Client: What is the target, and where does the binder sit on it?

Consultant: It is a BACK domain-containing protein from Onchocerca, possibly just one domain of it. The site is a largely helical surface mixing nonpolar and polar side chains.

Client: Here is the target sequence: MKTMVLVELASQKTDALIQALIIVGSERSIFGGLMARQKIERIAAAKFQDIVQHKLFGSIPPIIFANIISRCDLHIEKEIDVVDAGIAWICQQEKSLISSALVFSRIRSAFLSRGDRNTIQERFKTLPNGEKARILIKYFIFNLN

And here is the starting design, a 63-residue minibinder: MSEDDRVVEAVFDAQENGPGPPDEDPVILTEAWLTRLSETLSDDEIEDRFAAAFDRVLARRLA

Here is the predicted structure of the unmutated complex.
């Protein structure tokens, strides 16, 4: 019942959408909000630009974010936009290697042009030091060696 | 191959080939792995195990 109210509110406001994504990601039950989880993830995919710009974007749970970016109806222009969102998600809050690996497992290098890959390599050179998990994810995602 | 390595291998394979069936999907595998390990291990211990497996798998792929 409460999750159905959250779905309705999430369709109306980005603040409510972000809170709904956090709430549904905190449940491990297979049926404890699975239908609501999928509905909220679909809304987030349609409003992807809005959630990426939100101050709590980095608080979206890694499993939920991974599900969003793997959707075929994700509202993006280019695959590099997904890479940029993943970097922003990592940088907005400190992330574990596990969390980073899960999100970046949904990014396929085959969809990135060579120009896109070169641009991303330059961005990775400017990442803050001490981001070891980000360095490792950068390596396996882009095969930069 | 250890279960830890299998979870990490699924991450690398998904980047190349997509996640595949549920028993090869890194998100599904990692969620199940985390659930099992969280019963007895701290978050730090789980992170250390994943990092160790990550280093092993990465080293094999670079060879």
């Amino acid at each position: 019942m409460k999750t159905m109210v959250l779905v309705e509110l999430a369709s109306q406001k980005t603040d409510a959408l972000i809170q709904a994504l956090i709430i549904v990601g905190s449940e491990r039950s297979i049926f404890g909000g699975l239908m609501a989880r999928q509905k909220i993830e679909r809304i987030a995919a349609a409003k992807f630009q809005d959630i990426v710009q939100h101050k709590l974007f980095g608080s979206i749970p890694p499993i939920i974010f991974a599900n969003i970016i793997s959707r075929c109806d994700l509202h993006i222009e280019k695959e590099i936009d997904v890479v940029d969102a993943g970097i922003a998600w990592i940088c907005q809050q400190e992330k574990s290697l596990i969390s980073s690996a899960l999100v970046f497992s949904r990014i396929r290098s085959a969809f990135l042009s060579r120009g896109d890959r070169n641009t991303i390599q330059e961005r990775f050179k400017t990442l803050p030091n001490g981001e070891k998990a980000r360095i490792l994810i950068k390596y396996f995602i882009f095969n930069l060696n | 191959m250890s279960e830890d390595d299998r979870v990490v291998e699924a991450v690398f394979d998904a980047q190349e080939n997509g996640p595949g069936p549920p028993d090869e999907d890194p998100v599904i595998l990692t969620e199940a792995w985390l659930t099992r390990l969280s019963e007895t291990l701290s978050d730090d211990e789980i992170e250390d195990r994943f990092a160790a497996a990550f280093d092993r798998v990465l080293a094999r792929r670079l060879a």

How do they meet?

Consultant: The binder's helix 1 lies against the target's A101, S105 and F140, helix 2 against I63, I98, L102 and R106, and helix 3 along L97, L136 and Y139. All structures and binding verdicts here come from a computed interface, not from measurement.

Client: What happens with A14F in the binder's helix 1 and P19D in the following loop?

Consultant: The variant ranks far worse. A14 only grazes the target's S105 and R108, whereas phenylalanine presses against S105 and R106. Position 19 trades a faint touch on R106 for one on A110, and the binder's P26 loses S105. The ring may crowd this spot, though losing proline's rigidity could also matter.

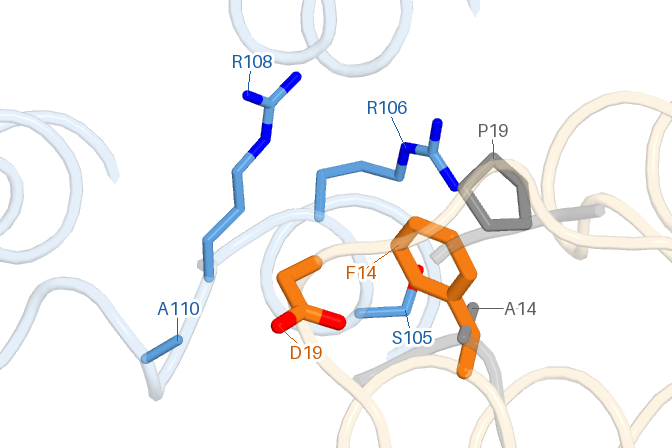
A14F and P19D near the target's S105, R106, R108 and A110, with old side chains gray, new ones orange and target residues blue. Only one of the repeated predictions is pictured each time, with dashes for its possible hydrogen bonds; the text counts only contacts that most of the models share.

Client: And P26H in helix 2 with E47M in helix 3?

Consultant: They are predicted to impair binding severely. P26 rests on the target's S105, while E47 hydrogen-bonds to S96 and lies against I98. The variant has no reliable placement, so its contacts are unknown, but methionine cannot replace glutamate's polar bonding.

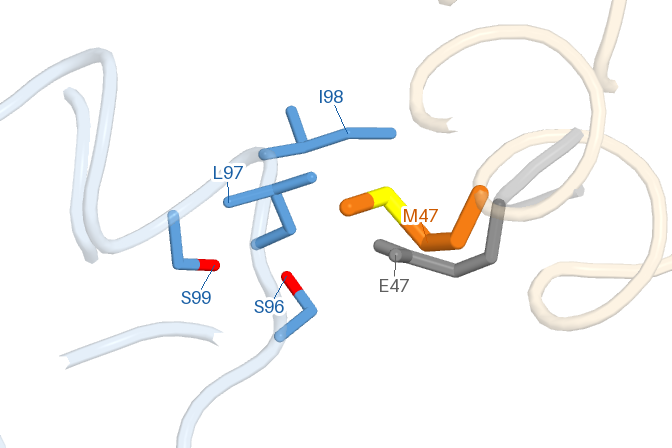
E47M laid onto the earlier design's pose, beside the target's S96, L97, I98 and S99.

Client: What about D25L in the loop, plus D55Q and L58R in helix 3?

Consultant: By the model, this variant is far less likely to bind, and its position is uncertain. Leucine cannot keep D25's salt bridge with the target's R106, and arginine puts a charge where L58 meets Y139. D55 has no consistent partner in the starting design.

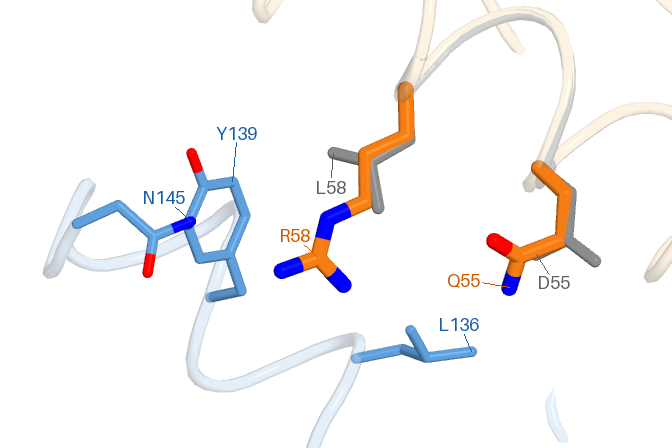
L58R and D55Q laid onto the earlier design's pose, with the target's L136, Y139 and N145.

Client: Suppose the loop takes D25Q and helix 2 takes T30M?

Consultant: That ranks much worse, with no dependable docking. Glutamine is polar but neutral, so it too gives up the charge pairing with the target's R106. Methionine is longer than T30, which sits against L102, and may not fit there.

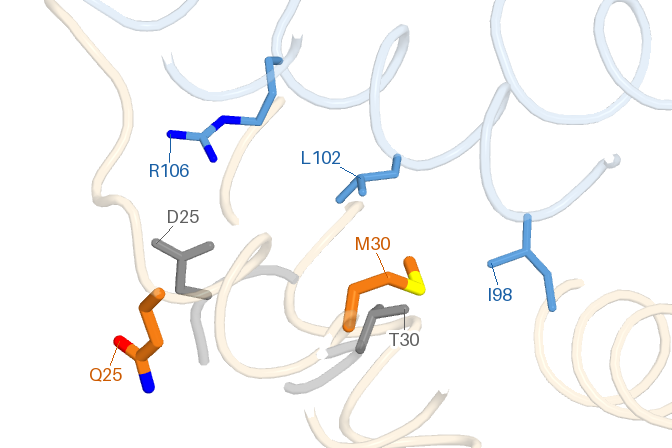
T30M and D25Q with the target's I98, L102 and R106.

Client: How does T30Y fare alongside G18S in the loop?

Consultant: Predicted binding falls sharply, and no clear arrangement emerges. Tyrosine puts a large ring where a small threonine meets the target's L102. G18 only brushes R108, but glycine allows backbone turns that serine finds harder, so either mutation could be responsible.

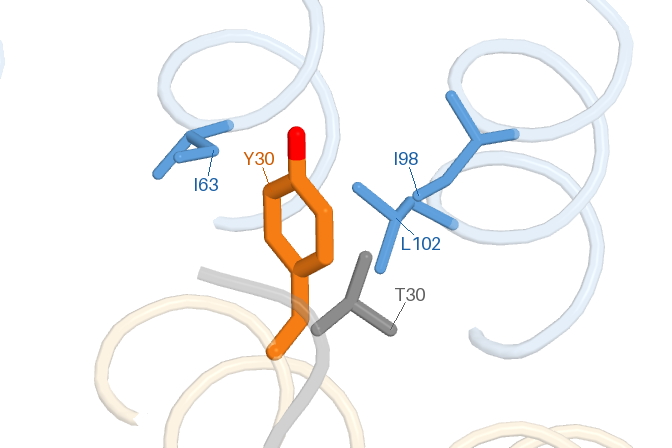
T30Y with the target's I63, I98 and L102.

Client: What do Q15E in helix 1 and E47R do?

Consultant: They rank far worse, leaving the binding geometry unresolved. Q15 lies on the target's F140 and hydrogen-bonds to its backbone; glutamate brings a charge there and cannot donate a hydrogen bond. Arginine reverses the charge at 47, the binder's link to S96.

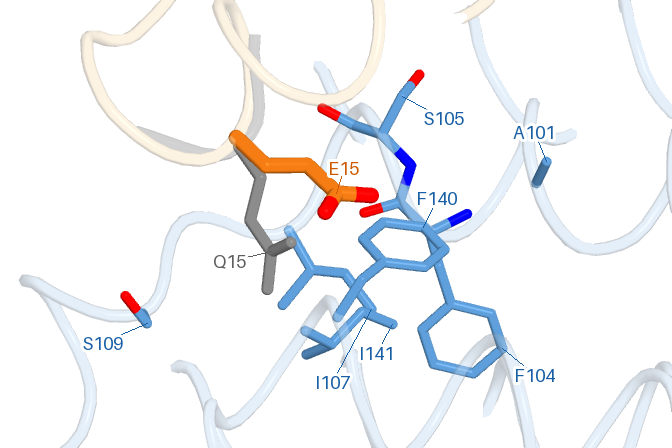
Q15E laid onto the earlier design's pose, among target residues including F104, S105, S109 and F140.

Client: And P26E with T30I, both in helix 2?

Consultant: The model finds binding much less likely and offers no trustworthy pose. Glutamate replaces the compact proline on the target's S105, while isoleucine keeps threonine's branching near L102 but drops its hydroxyl. Both original residues may suit their places, though neither is ever changed alone.

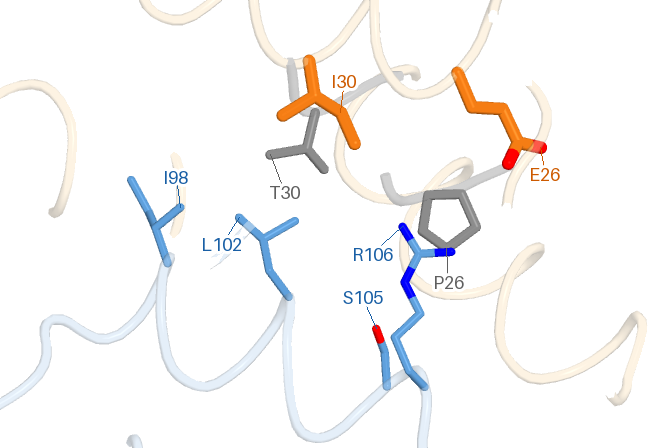
T30I and P26E with the target's I98, L102, S105 and R106.

Client: What comes of A14S, with P19R and G20P in the loop?

Consultant: This variant ranks better and replaces the start as the best design so far. S14 hydrogen-bonds to the backbone of the target's S105, which alanine only skims. R19 reaches the backbone of S70, whereas P19 just grazes R106. P20 lightly touches R106, where glycine has no steady contact. The binder's V27 also gains A66, and A51 gains K132.

Serine adds a hydroxyl with little bulk, arginine offers a long-reaching donor, and proline may stiffen the loop, but their contributions cannot be separated.

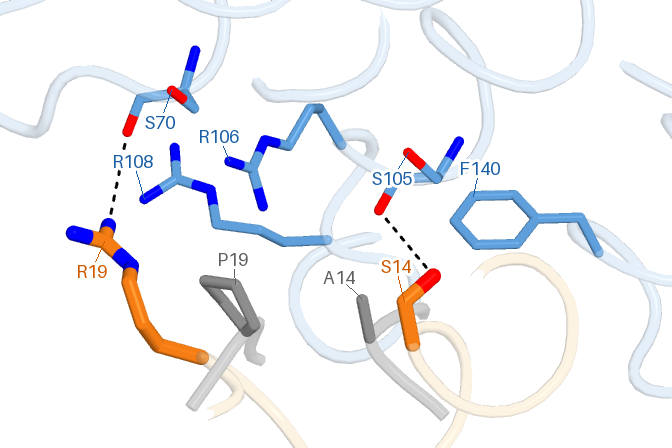
P19R and A14S with the target's S70, S105, R106, R108 and F140.

Client: Building on that, what about A51E and L58M in helix 3?

Consultant: They are predicted to impair binding. Position 51 shifts from the target's K132 to L97, and 58 goes from resting on I135 to skimming K138. The binder's Q15 gains a backbone hydrogen bond to F104, but F12 loses L136, F54 loses K132, and D55's salt bridge with K132 breaks. Adding an acid near a lysine seems to disturb the existing fit rather than add a charge pair.

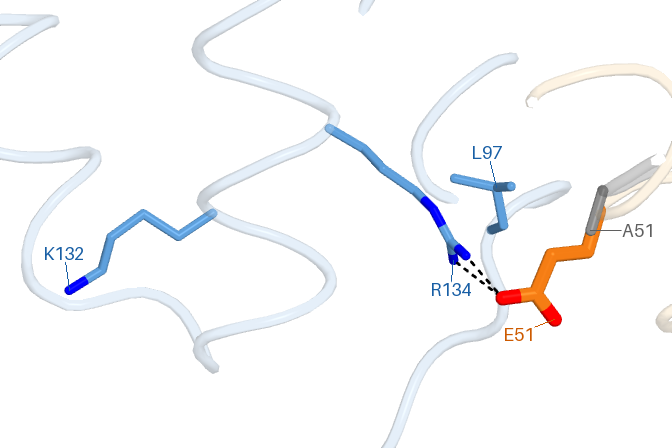
A51E with the target's L97, K132 and R134.

Client: How about F54L and D55S, in the same helix?

Consultant: The pair ranks far below the best design so far and finds no convincing placement. F54 nestles among the target's L97, K132, I135 and L136, and leucine probably fills that space less well. Serine also gives up D55's salt bridge with K132.

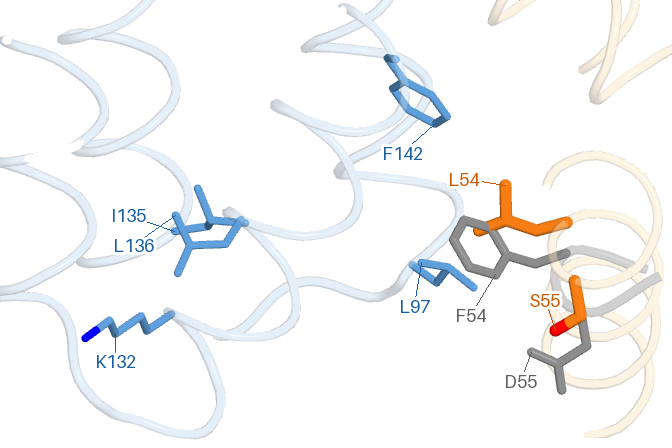
F54L and D55S with the target's L97, K132, I135, L136 and F142.

Client: And F54Y, together with E16Y in helix 1?

Consultant: Binding is much less likely, by the model. Of F54's target partners, tyrosine keeps only L97, suggesting its hydroxyl is hard to accommodate in this mostly nonpolar spot. Y16 merely brushes R108, where E16 has no lasting contact. The binder also loses Q15's packing on F140, R19's bond to S70 and A51's contact with K132.

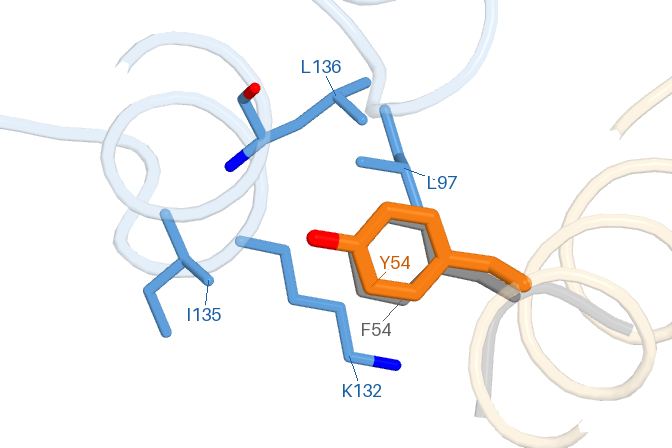
F54Y with the target's L97, K132, I135 and L136.

Client: What if E16Y comes with F54H instead?

Consultant: That also ranks far worse, and here the pose itself is in doubt. Histidine is smaller and more polar than phenylalanine, likely a poor match for the target's L97, I135 and L136. Both variants carry E16Y, however, so it may share the blame.

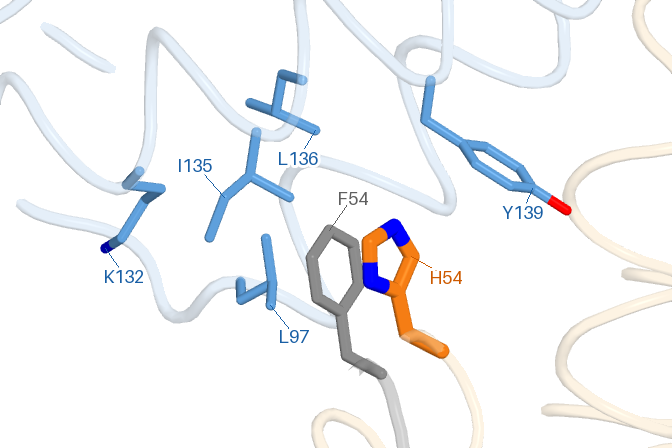
F54H with the target's L97, K132, I135, L136 and Y139.

Client: What does F54I do with D55Q?

Consultant: The model predicts a large loss of binding and cannot place the binder firmly. Isoleucine is nonpolar but lacks the broad ring that spans the target's L97 and L136. Glutamine removes the negative charge facing K132, so shape and charge change together.

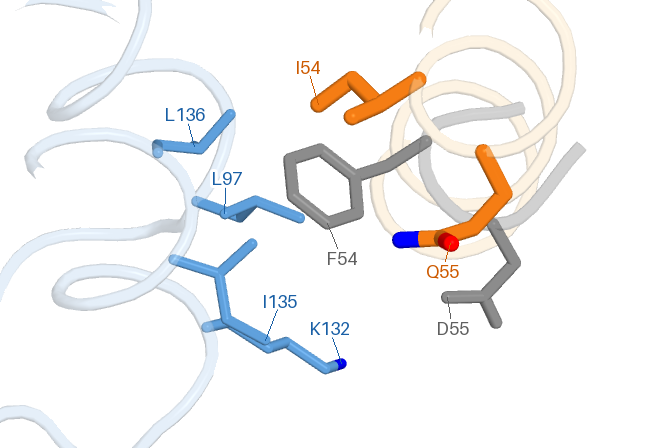
F54I and D55Q with the target's L97, K132, I135 and L136.

Client: And Q15M, with D43E in helix 3?

Consultant: They are predicted to improve binding, making this the best design so far. Going in, Q15 hydrogen-bonds to the target's S109 and touches F140. Methionine gives up that bond but settles among F104, L136, Y139 and F140, a hydrophobic cluster suited to its flexible, nonpolar chain. The binder's E16 now lies against Y139 and hydrogen-bonds to it, and L34 gains I63. Position 43 has no regular target contact either way, so M15 is the likelier cause, though it is not isolated.

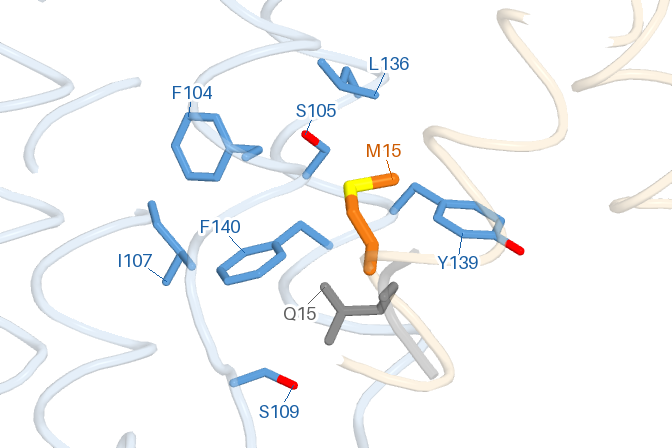
Q15M among target residues including F104, S109, L136, Y139 and F140.

Client: From there, what about S14E, with L34V in helix 2?

Consultant: The result ranks much worse. E14 still touches the target's S105 and gains a salt bridge with R106, but loses serine's backbone hydrogen bond. The shorter V34 leaves I63 and hardly reaches I98. M15 loses L136, P26 loses S105 and V27 loses A66. As with phenylalanine, a larger residue at 14 may push its neighbours out of place.

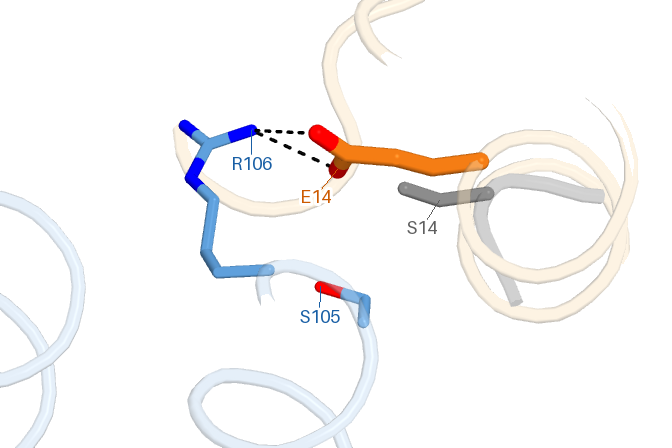
S14E with the target's S105 and R106.

Client: How do E16I, S38L and R61L fare, one in each helix?

Consultant: They make binding far less likely in the model, with no settled orientation. E16 and R61 both contact the target's Y139, and isoleucine cannot keep E16's hydrogen bond. S38 has no stable target partner, so leucine there may simply add exposed hydrophobic surface.

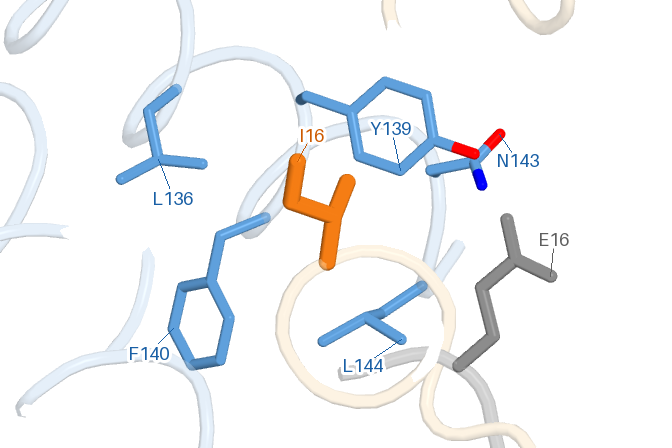
E16I laid onto the earlier design's pose, with target residues including L136, Y139 and F140.

Client: And E47V paired with F54I?

Consultant: Predicted binding drops steeply, and no credible complex forms. Valine cannot make E47's hydrogen bond to the target's S96, and isoleucine again removes the ring from L97, K132, I135 and L136. D55 is retained here, so keeping that acid is not enough.

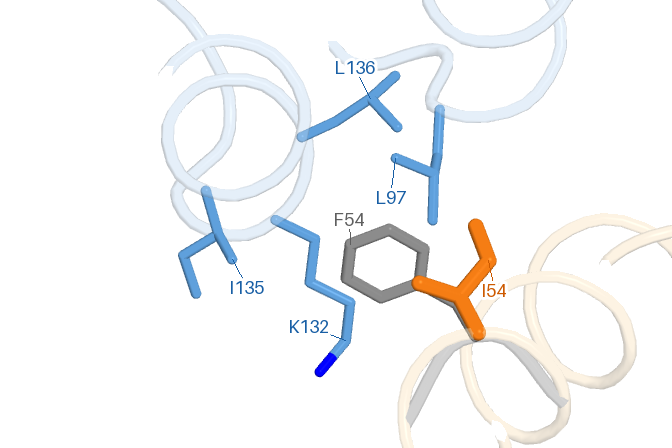
F54I laid onto the earlier design's pose, with the target's L97, K132, I135 and L136.

Client: What about M15Q, D25E and D55A?

Consultant: Together they rank far worse, with an uncertain pose. Glutamine gives up methionine's nonpolar fit around the target's F104 and F140, alanine cannot pair with K132, and glutamate keeps the charge facing R106 but lengthens its reach. Earlier designs dock with Q15, so that reversal alone probably does not explain the result.

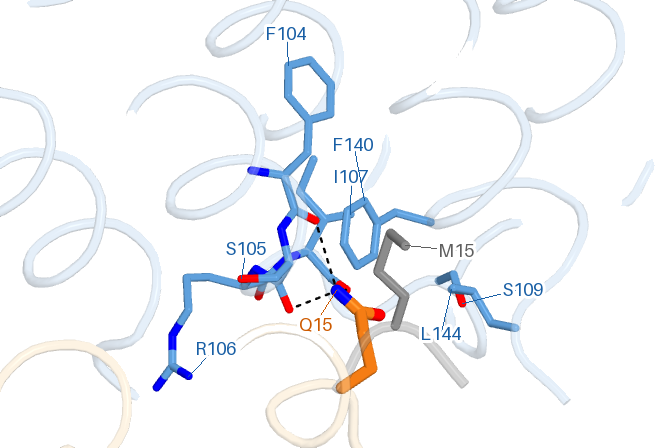
M15Q among target residues including F104, S105, S109 and F140.

Client: And P21S with S42T, both in loops?

Consultant: This variant ranks better and becomes the best design so far. Neither position holds a steady target contact before or after, though the binder's L58 gains packing on the target's Y139. An indirect effect on loop shape is possible, but the contacts do not explain how.

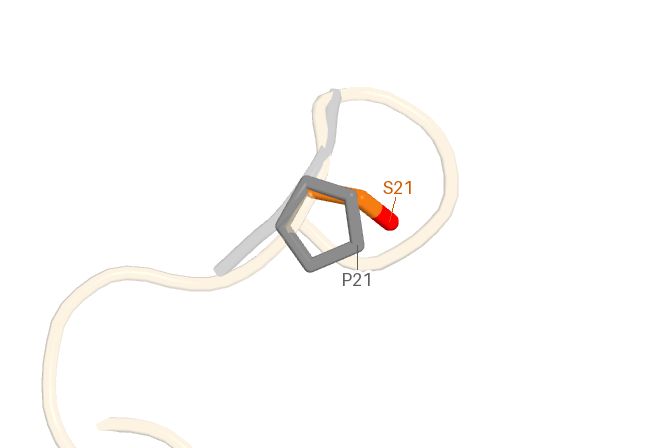
P21S, with no target residue close enough to be drawn.

Client: Which design is best overall?

Consultant: That one, which carries A14S, Q15M, P19R, G20P, P21S, S42T and D43E. It ranks far better than the start, and its predicted interface is confident. Its sequence is: MSEDDRVVEAVFDSMENGRPSPDEDPVILTEAWLTRLSETLTEDEIEDRFAAAFDRVLARRLA

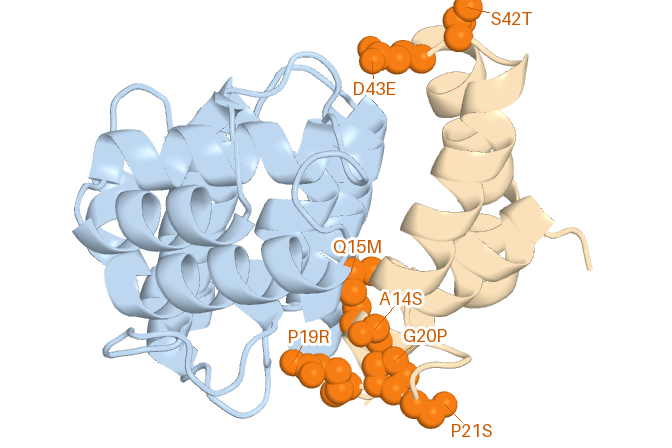
The whole final complex, with the target pale blue, the binder pale orange and side chains that differ from the start as orange spheres.

Client: So what does this target want from a binder?

Consultant: The predictions favor a hydrophobic centre: methionine at binder position 15 against the target's F104, L136, Y139 and F140, and phenylalanines at 50 and 54 around L97, with F54 also reaching I135 and L136. In helix 2, they favor keeping compact P26 and T30 against S105 and L102, and nonpolar V27 and L34 against I63.

Around that centre, they favor well-placed polar groups. A small serine at 14 and a long arginine at 19 bond to the target's backbone at S105 and S70, and E16 bonds to Y139. The binder's acids meet the target's basic residues: D25 with R106, E31 with R28 and R37, D44 with K95, and D55 with K132.

They disfavor variants that enlarge 14 or 30, replace P26, E47 or F54, or alter D25 or D55, and an extra salt bridge is no guarantee when packing is lost. Because every variant combines mutations, these preferences are inferences about each position.